# Antibody Fv design against a Mycobacteriaceae DUF3562 domain-containing protein

Target: MNDSTTGRGVGATERRLIEQLVDRLVDRFPGLDPVTVRWVVGEIHARYDGRPVREYIPLFVERHAFAELERLSATAETRAATA

Starting Fv, with heavy (HC) and light (LC) chains each numbered sequentially: VH: QVQLVQSGAEVKKPGSSVKVSCKASGGNFSKLTIGWVRQAPGQGLEWVGSVYARNGKTNYARKFQGRVTITADKSSNIAYMELTSLRFEDTAVYYCAREGVRLVFSGGTVVDLFMDVWGQGTTVTVSS VL: QSALTQPPSASGSPGQSVTISCTGTYNDVVKENPVSWYQQHAGKVPKLMIFEDSKRPSGVPDRFSGSKSGNTASLTVSGLQAEDEADYYCSSADYKLRVFVFGGGTKLTVL

Modelled complex:
Amino acid sequence: MNDSTTGRGVGATERRLIEQLVDRLVDRFPGLDPVTVRWVVGEIHARYDGRPVREYIPLFVERHAFAELERLSATAETRAATA
Amino acid sequence: QVQLVQSGAEVKKPGSSVKVSCKASGGNFSKLTIGWVRQAPGQGLEWVGSVYARNGKTNYARKFQGRVTITADKSSNIAYMELTSLRFEDTAVYYCAREGVRLVFSGGTVVDLFMDVWGQGTTVTVSS
Amino acid sequence: QSALTQPPSASGSPGQSVTISCTGTYNDVVKENPVSWYQQHAGKVPKLMIFEDSKRPSGVPDRFSGSKSGNTASLTVSGLQAEDEADYYCSSADYKLRVFVFGGGTKLTVL
């Protein structure tokens, strides 16, 4: 369990899994830049700050981040067409 | 590791354009984001913009929007910064640098952006 | 004009500690975003000294430390040495605006 007031940080395994997720998403969405991908993943991951049970958080983050990045990728293509 | 080597000094007239190159070696170019920072004589550092080498996506500082074009050529591992409609105030040393980006998990999850590998700089002088 | 404000100068004697501040001028940019610090000797390229508010790249002495409280980040140089005389810049990013910014710089003089 990670607590922003007493403990520090996400455990090493969770950090590694989230960074690996980011790498996969950067490859999966070649039309987005790495800062945007990390920003989306980070915003979603931050929703779980202070949660005591953390083993499934990377899975939840992946699901939500994929959906949001799909939406941003589609919006970017539409924006280029419509201004 | 990654090394960045820039093209040589340029002397340009007002109203002309300059294109500075930044050759990367020692890493995977398509994974790099190359940022450009300038420094006028006696002044501080000023971010100009960046390019993600894989797909050419750019971000430009508002001040330079409309005058700067930053590109990346994956076949040669060279990034370029072109600045048009040059003014005397554009006289500066122009640096390229690798922009690192990481997630930070301390006190919440945020993005850290930093420049850890720098080119040697290219002096651009705008003079009549 | 910068979103990050630094004092223009700082000074100290050899062996002392000097602290250089970097304050966000609008929004909570320093509070909400990591800060990096760069050292630049006269005529040289900048060098990353601190990233992630307080982490040092390999090869940077531990007498350089970074910290943050509220919307102000600080670089502390302890055990001040003559070679620490340089310009120091903070930086941060505003990801909503996709802007990377430097502070105006602080000239550190070793007396």
């Amino acid at each position: 369990m990670n607590d922003s007031t007493t403990g520090r940080g996400v455990g090493a395994t969770e950090r590694r899994l989230i960074e690996q997720l980011v790498d996969r998403l950067v490859d999966r969405f070649p039309g987005l830049d790495p800062v945007t991908v990390r920003w989306v993943v980070g915003e979603i991951h931050a929703r779980y700050d202070g949660r005591p049970v953390r083993e499934y958080i990377p899975l939840f983050v992946e699901r939500h981040a994929f959906a949001e990045l799909e939406r941003l990728s589609a919006t970017a293509e539409t924006r280029a067409a419509t201004a | 590791q990654v090394q960045l080597v820039q093209s040589g000094a340029e002397v340009k007239k007002p109203g002309s354009s300059v294109k500075v190159s930044c050759k990367a070696s020692g890493g995977n170019f398509s994974k790099l984001t190359i940022g450009w920072v300038r420094q006028a004589p006696g002044q501080g550092l000023e971010w100009v913009g960046s390019v993600y080498a894989r797909n050419g996506k750019t971000n430009y500082a508002r001040k330079f929007q409309g005058r700067v074009t930053i590109t990346a050529d994956k076949s040669s591992n060279i990034a370029y910064m072109e600045l048009t409609s040059l003014r005397f105030e554009d006289t500066a040393v122009y640096y390229c640098a690798r922009e690192g980006v990481r997630l930070v998990f301390s006190g919440g999850t945020v993005v850290d952006l930093f420049m850890d590998v720098w080119g040697q700089g290219t002096t651009v002088t705008v003079s009549s | 004009q910068s979103a990050l404000t630094q004092p223009p100068s700082a000074s100290g004697s050899p062996g002392q500690s000097v602290t250089i501040s970097c304050t966000g001028t609008y929004n909570d940019v320093v509070k909400e975003n990591p800060v990096s610090w760069y050292q630049q000797h006269a005529g040289k390229v900048p060098k990353l000294m601190i990233f992630e508010d307080s982490k040092r790249p390999s090869g940077v002495p531990d007498r350089f430390s970074g910290s943050k409280s509220g919307n102000t980040a600080s670089l502390t140089v302890s055990g001040l040495q003559a070679e620490d005389e340089a310009d120091y810049y903070c930086s941060s990013a505003d990801y909503k605006l996709r802007v990377f910014v430097f502070g105006g710089g602080t000239k550190l003089t070793v007396l």

All structures and outcomes here were predicted computationally, and none was measured.

## Variant 1

The binder bearing HC S30N + T109N was predicted to engage the target more tightly than the starting design. Position 30 (CDR-H1) made no steady contact either way. In CDR-H3, N109 gave up threonine's contacts with target G42, A46 and H45, while HC L103, F105 and V110 picked up target V22, E19 and G42, respectively. This reshuffling did not clearly explain the gain. Both mutations were kept.

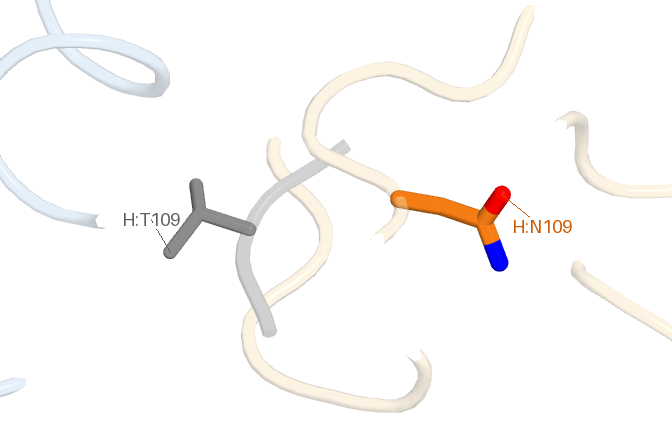
HC T109N, with no target residue near enough to draw; close-ups show old side chains gray, new ones orange and target residues blue. Only one of the repeated predictions is pictured each time, with dashes for its possible hydrogen bonds; the description keeps to bonds found in a majority of the models.

## Variant 2

Carrying HC Y52I + V101I + F105Y and LC R98Y, the binder was expected to attach far less firmly than the best design so far. It could not be placed reliably. The mutations disturbed several sites at once, including HC Y52 (CDR-H2) against target D33 and P34, and the salt bridge from LC R98 (CDR-L3) to target D33.

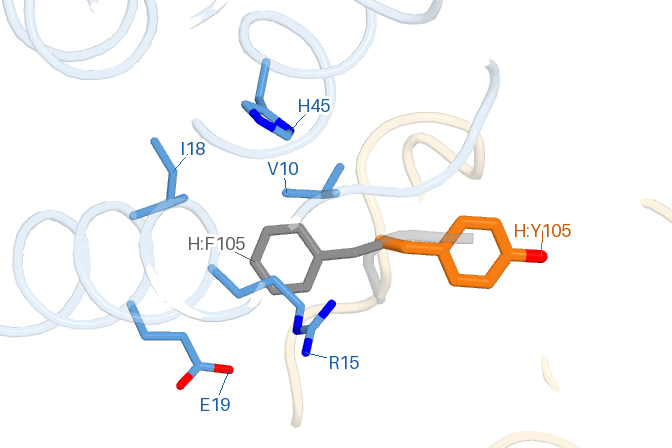
HC F105Y overlaid on the earlier pose, near target V10, R15, I18, E19 and H45.

## Variant 3

With HC V101F + F105Y, the modelled bond with the target was much weaker, and no dependable pose emerged. HC V101 had rested against target V35 and R38, and HC F105 against V10, R15, I18, E19 and H45. Both CDR-H3 side chains grew, so crowding was possible.

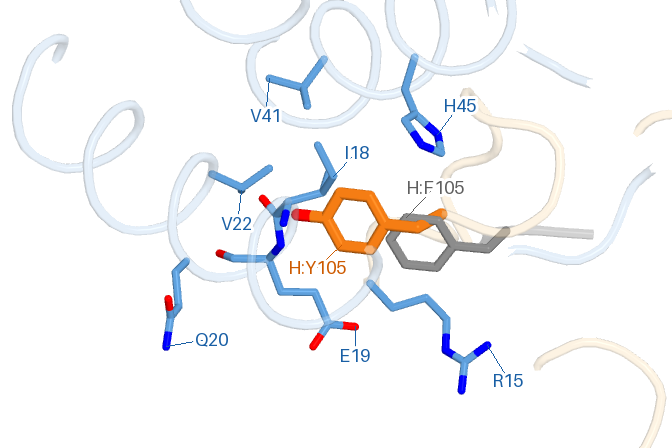
HC F105Y overlaid on the earlier pose, near target R15, I18, E19 and H45.

## Variant 4

With HC Y52V + R54Y + N55E + F105W, binding looked likely to be far poorer. The pose was uncertain. In CDR-H2, R54 had touched target P30, and N55 had hydrogen-bonded to the target G31 backbone. Glutamate cannot donate such a bond, and may also have been repelled by nearby target aspartates.

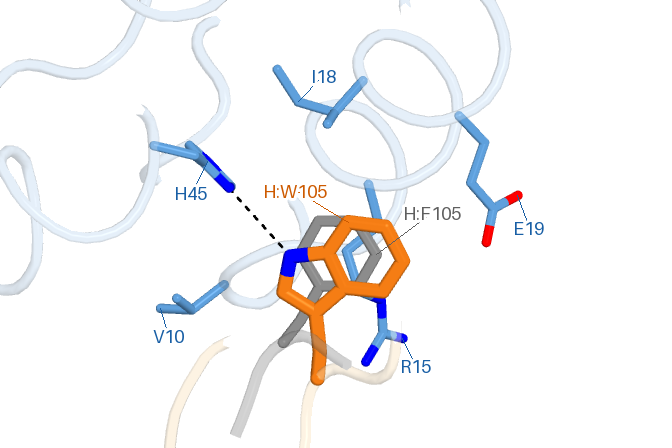
HC F105W with target V10, R15, I18, E19 and H45.

## Variant 5

In silico, the affinity of HC T33I + G100A with LC E32S + V35I improved over the best design so far. In CDR-H1, threonine had only grazed target P34, whereas isoleucine settled against it, a sensible nonpolar pairing. The other positions had no steady contacts before or after, and no mutation could be credited alone. All four were carried forward.

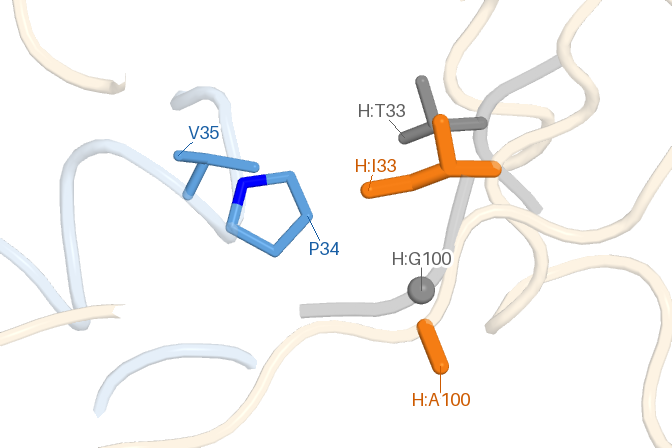
HC T33I + G100A with target P34 and V35.

## Variant 6

Given HC K57N + V111A + L113G and LC V30G, predicted binding dropped sharply. Asparagine only brushed target D33, where lysine had lain. In CDR-H3, alanine lost valine's contacts with target R38 and W39, and glycine lost a faint touch on V35. LC position 30 stayed out of contact. The shorter side chains probably left gaps.

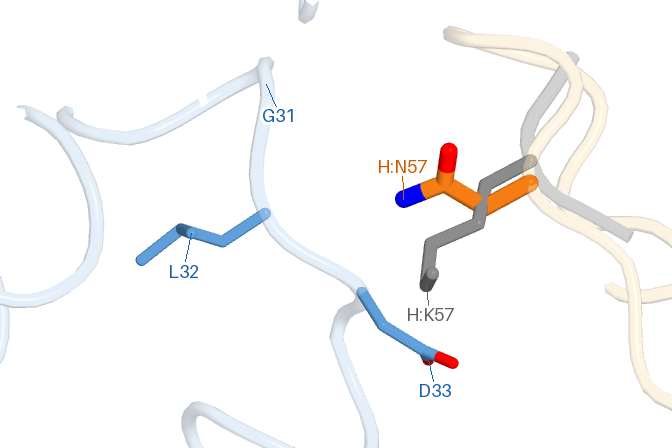
HC K57N with target G31, L32 and D33.

## Variant 7

The binder bearing HC Y52H + R102L + L113Y and LC Y95N was predicted to engage much less tightly, and its placement was unresolved. HC R102 and L113 had been marginal contacts, but HC Y52 had covered target P34 and LC Y95 target W39. Smaller, more polar replacements plausibly suited those rings less well.

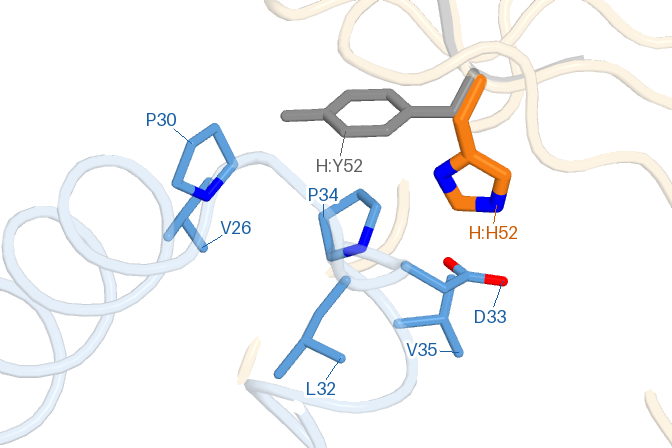
HC Y52H overlaid on the earlier pose, near target P30, D33 and P34.

## Variant 8

Carrying HC L103W + F105Y, the binder was expected to attach far less firmly. No trustworthy pose was found. HC L103 had nestled among target I18, E19, V22 and R38, where tryptophan may have been too large. HC F105Y had now featured in several steep predicted losses, though never alone.

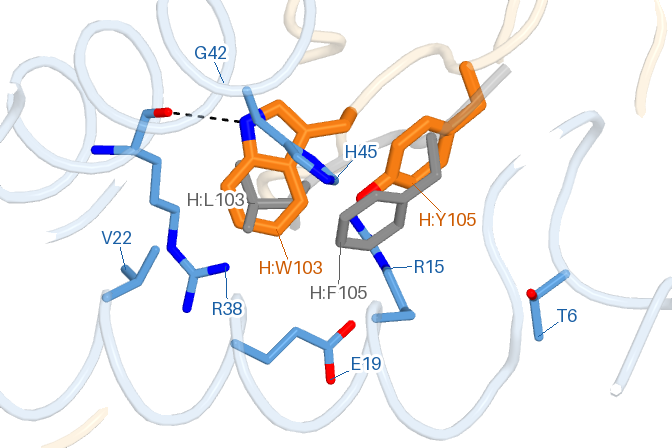
HC L103W + F105Y with target R15, E19, V22, R38 and H45.

## Variant 9

With HC F105W + V110G, the modelled bond was about as strong as in the best design so far. Tryptophan kept phenylalanine's partners, reached target T6 and V10, and hydrogen-bonded to T6 and E19. Glycine lost target G42 and E43, while HC L103 left I18 and V22. Gains and losses may have cancelled, and neither mutation was kept.

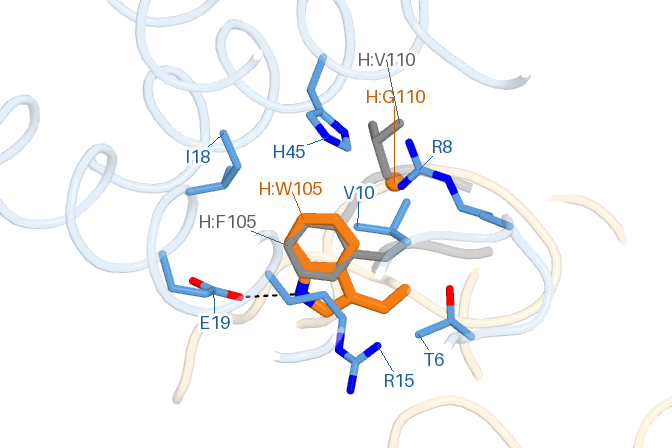
HC F105W + V110G with target T6, V10, R15, I18, E19 and H45.

## Variant 10

With HC R54S and LC R98Y, binding looked likely to be far poorer. Serine lost target P30 and the salt bridge to D27. Tyrosine still touched target V35 but lost the salt bridge to D33. A new bridge from LC K96 to target E43 apparently did not make up for these charge pairs.

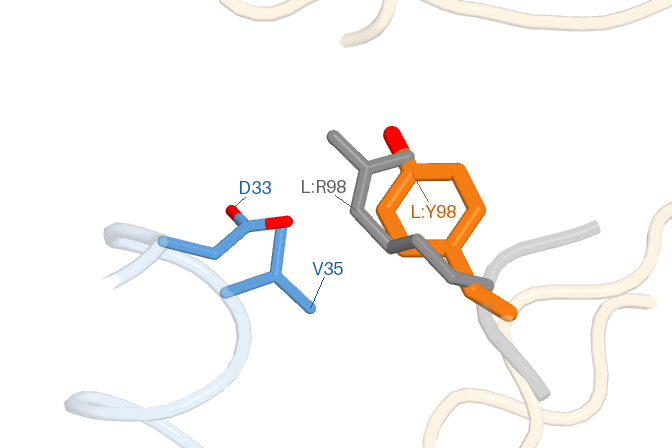
LC R98Y with target D33 and V35.

## Variant 11

In silico, the affinity of HC R54W + N59K declined steeply. Uncharged tryptophan gave up target D27 and P30 for D33 and P34, and lysine lost a faint touch on D33. The pose shifted, and HC I33, N55 and K57 lost their contacts, suggesting that arginine had helped anchor CDR-H2.

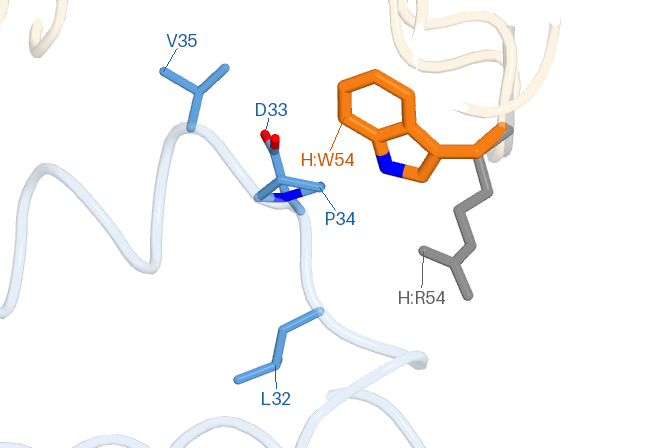
HC R54W with target L32, D33, P34 and V35, the old binder overlaid on the new pose.

## Variant 12

Given HC T58A + G108N, predicted binding rose. Neither position had steady target contacts before or after, so any effect was presumably indirect, perhaps through loop shape. HC K57 traded target D33 for a hydrogen bond to the G31 backbone, HC N109 bonded to the G42 backbone, and HC L103 moved from I18 and E19 to G42. Both mutations were kept.

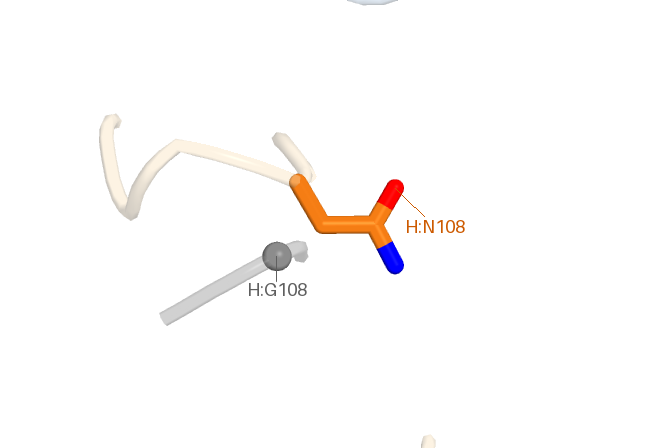
HC G108N, with no target residue near enough to draw.

## Variant 13

The binder bearing HC L103R + N109D was predicted to engage far less tightly, with no reliable pose. Both original residues had touched target G42, and HC N109 had hydrogen-bonded to its backbone and to H45. Aspartate lacks asparagine's donor group, and new charges against this helix may have been costly to bury.

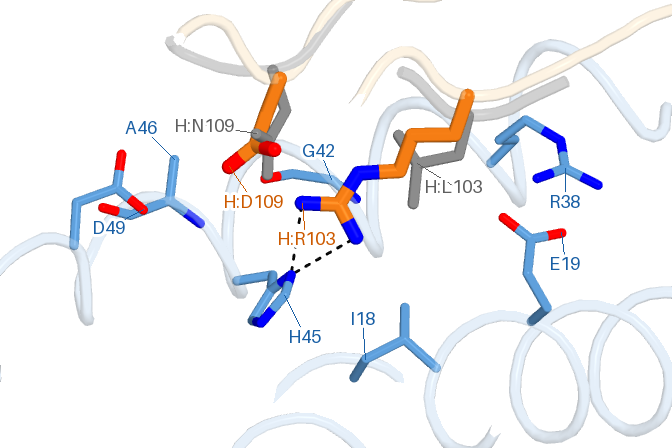
HC L103R + N109D with target R38, G42, H45 and D49.

## Variant 14

Carrying HC I33A + L103R + F105W + L113D, the binder was expected to attach much less firmly. Arginine kept target G42 and bonded to H45, and tryptophan added E19. However, alanine lost target P34, aspartate lost V35, and the pose shifted. Losing that nonpolar cover may have outweighed the additions.

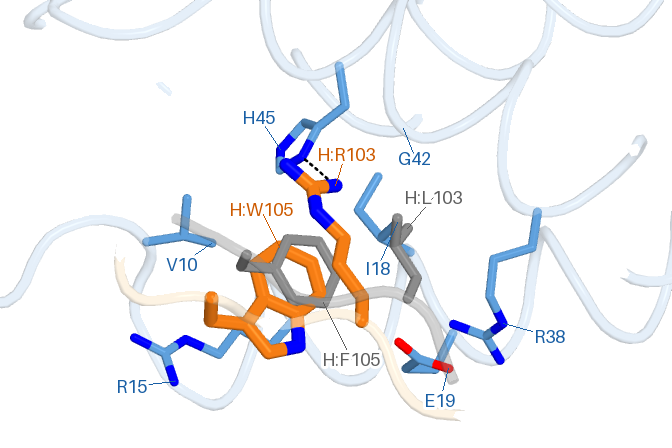
HC L103R + F105W with target R15, I18, E19, G42 and H45.

## Variant 15

With HC V101R + F105Q, the modelled bond was far weaker, and the binder could not be positioned with confidence. Arginine replaced a compact valine beside target V35 and R38, risking charge repulsion. Glutamine removed the ring that had lain against target V10, R15, I18 and H45.

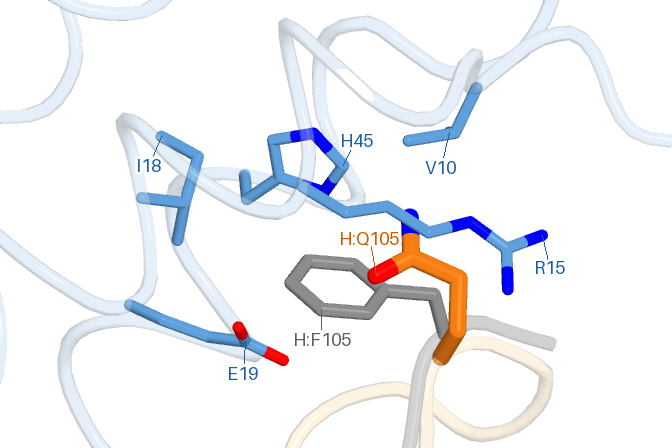
HC F105Q overlaid on the earlier pose, near target V10, R15, I18 and H45.

## Variant 16

With HC R54N + N109S + L113K and LC R98P, binding looked likely to be much poorer. The salt bridges to target D27 and D33 both disappeared. Serine lost asparagine's hydrogen bonds to target G42 and H45, and lysine only skimmed V35. Renewed HC L103 contacts apparently could not compensate.

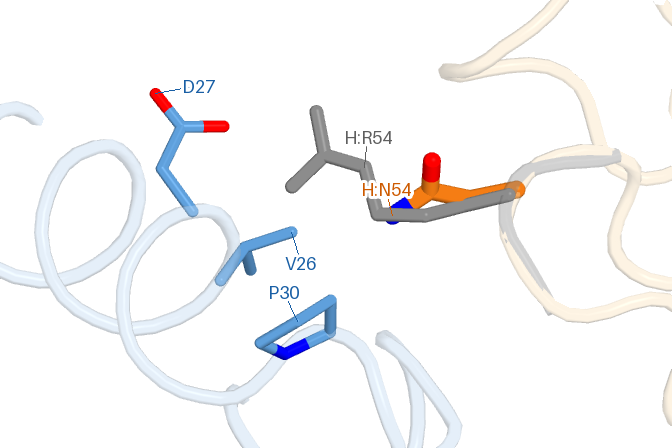
HC R54N with target V26, D27 and P30.

## Variant 17

In silico, the affinity of HC I33T + R54G + A100G + N108G declined sharply. Threonine lost target P34, and G54 lost arginine's bonds to V26 and D27, although HC K31 took up a D27 salt bridge. Positions 100 and 108 stayed out of contact. With three kept mutations also reverted, the loss could not be pinned on HC R54G.

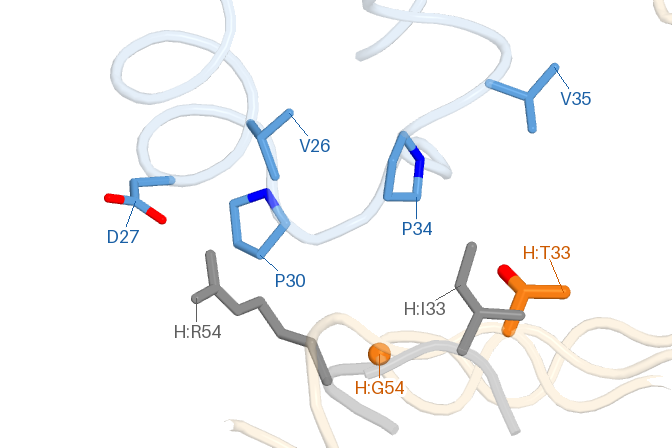
HC I33T + R54G with target V26, D27, P30, P34 and V35.

## Final design

Variant 12 was the best overall, with a confidently modelled interface and far better predicted binding than the start. It carried HC S30N + T33I + T58A + G100A + G108N + T109N and LC E32S + V35I.

Final sequence: VH: QVQLVQSGAEVKKPGSSVKVSCKASGGNFNKLIIGWVRQAPGQGLEWVGSVYARNGKANYARKFQGRVTITADKSSNIAYMELTSLRFEDTAVYYCAREAVRLVFSGNNVVDLFMDVWGQGTTVTVSS VL: QSALTQPPSASGSPGQSVTISCTGTYNDVVKSNPISWYQQHAGKVPKLMIFEDSKRPSGVPDRFSGSKSGNTASLTVSGLQAEDEADYYCSSADYKLRVFVFGGGTKLTVL

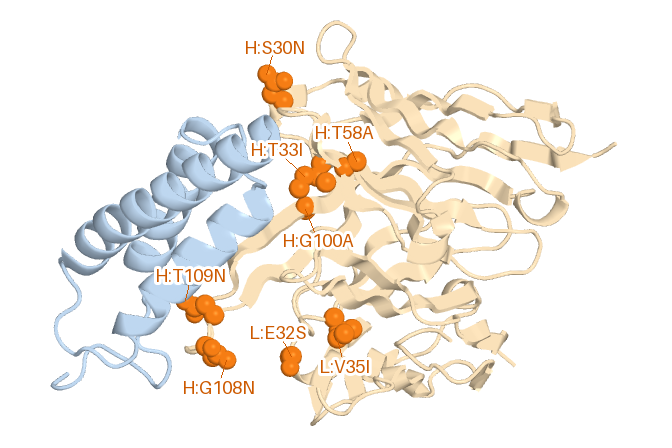
The final complex, with the target pale blue, the binder pale orange and changed side chains as orange spheres.

## What the target wanted

The predictions favored arginines at HC 54 and LC 98, facing target D27 and D33, and hydrogen-bonding side chains at HC N55, K57 and N109, facing the backbone of target P30, G31 and G42. They favored nonpolar cover from HC I33 and Y52 on target P34, HC V101 and L113 on V35, HC L103 on G42, and HC V111 and LC Y95 on W39. Against target V10, R15, I18 and H45, HC 105 suited phenylalanine, with tryptophan tolerated in one pairing.

Although no mutation was tested alone, the predictions argued against removing either arginine, trimming the nonpolar side chains, or adding bulk or charge at HC 101 and 103.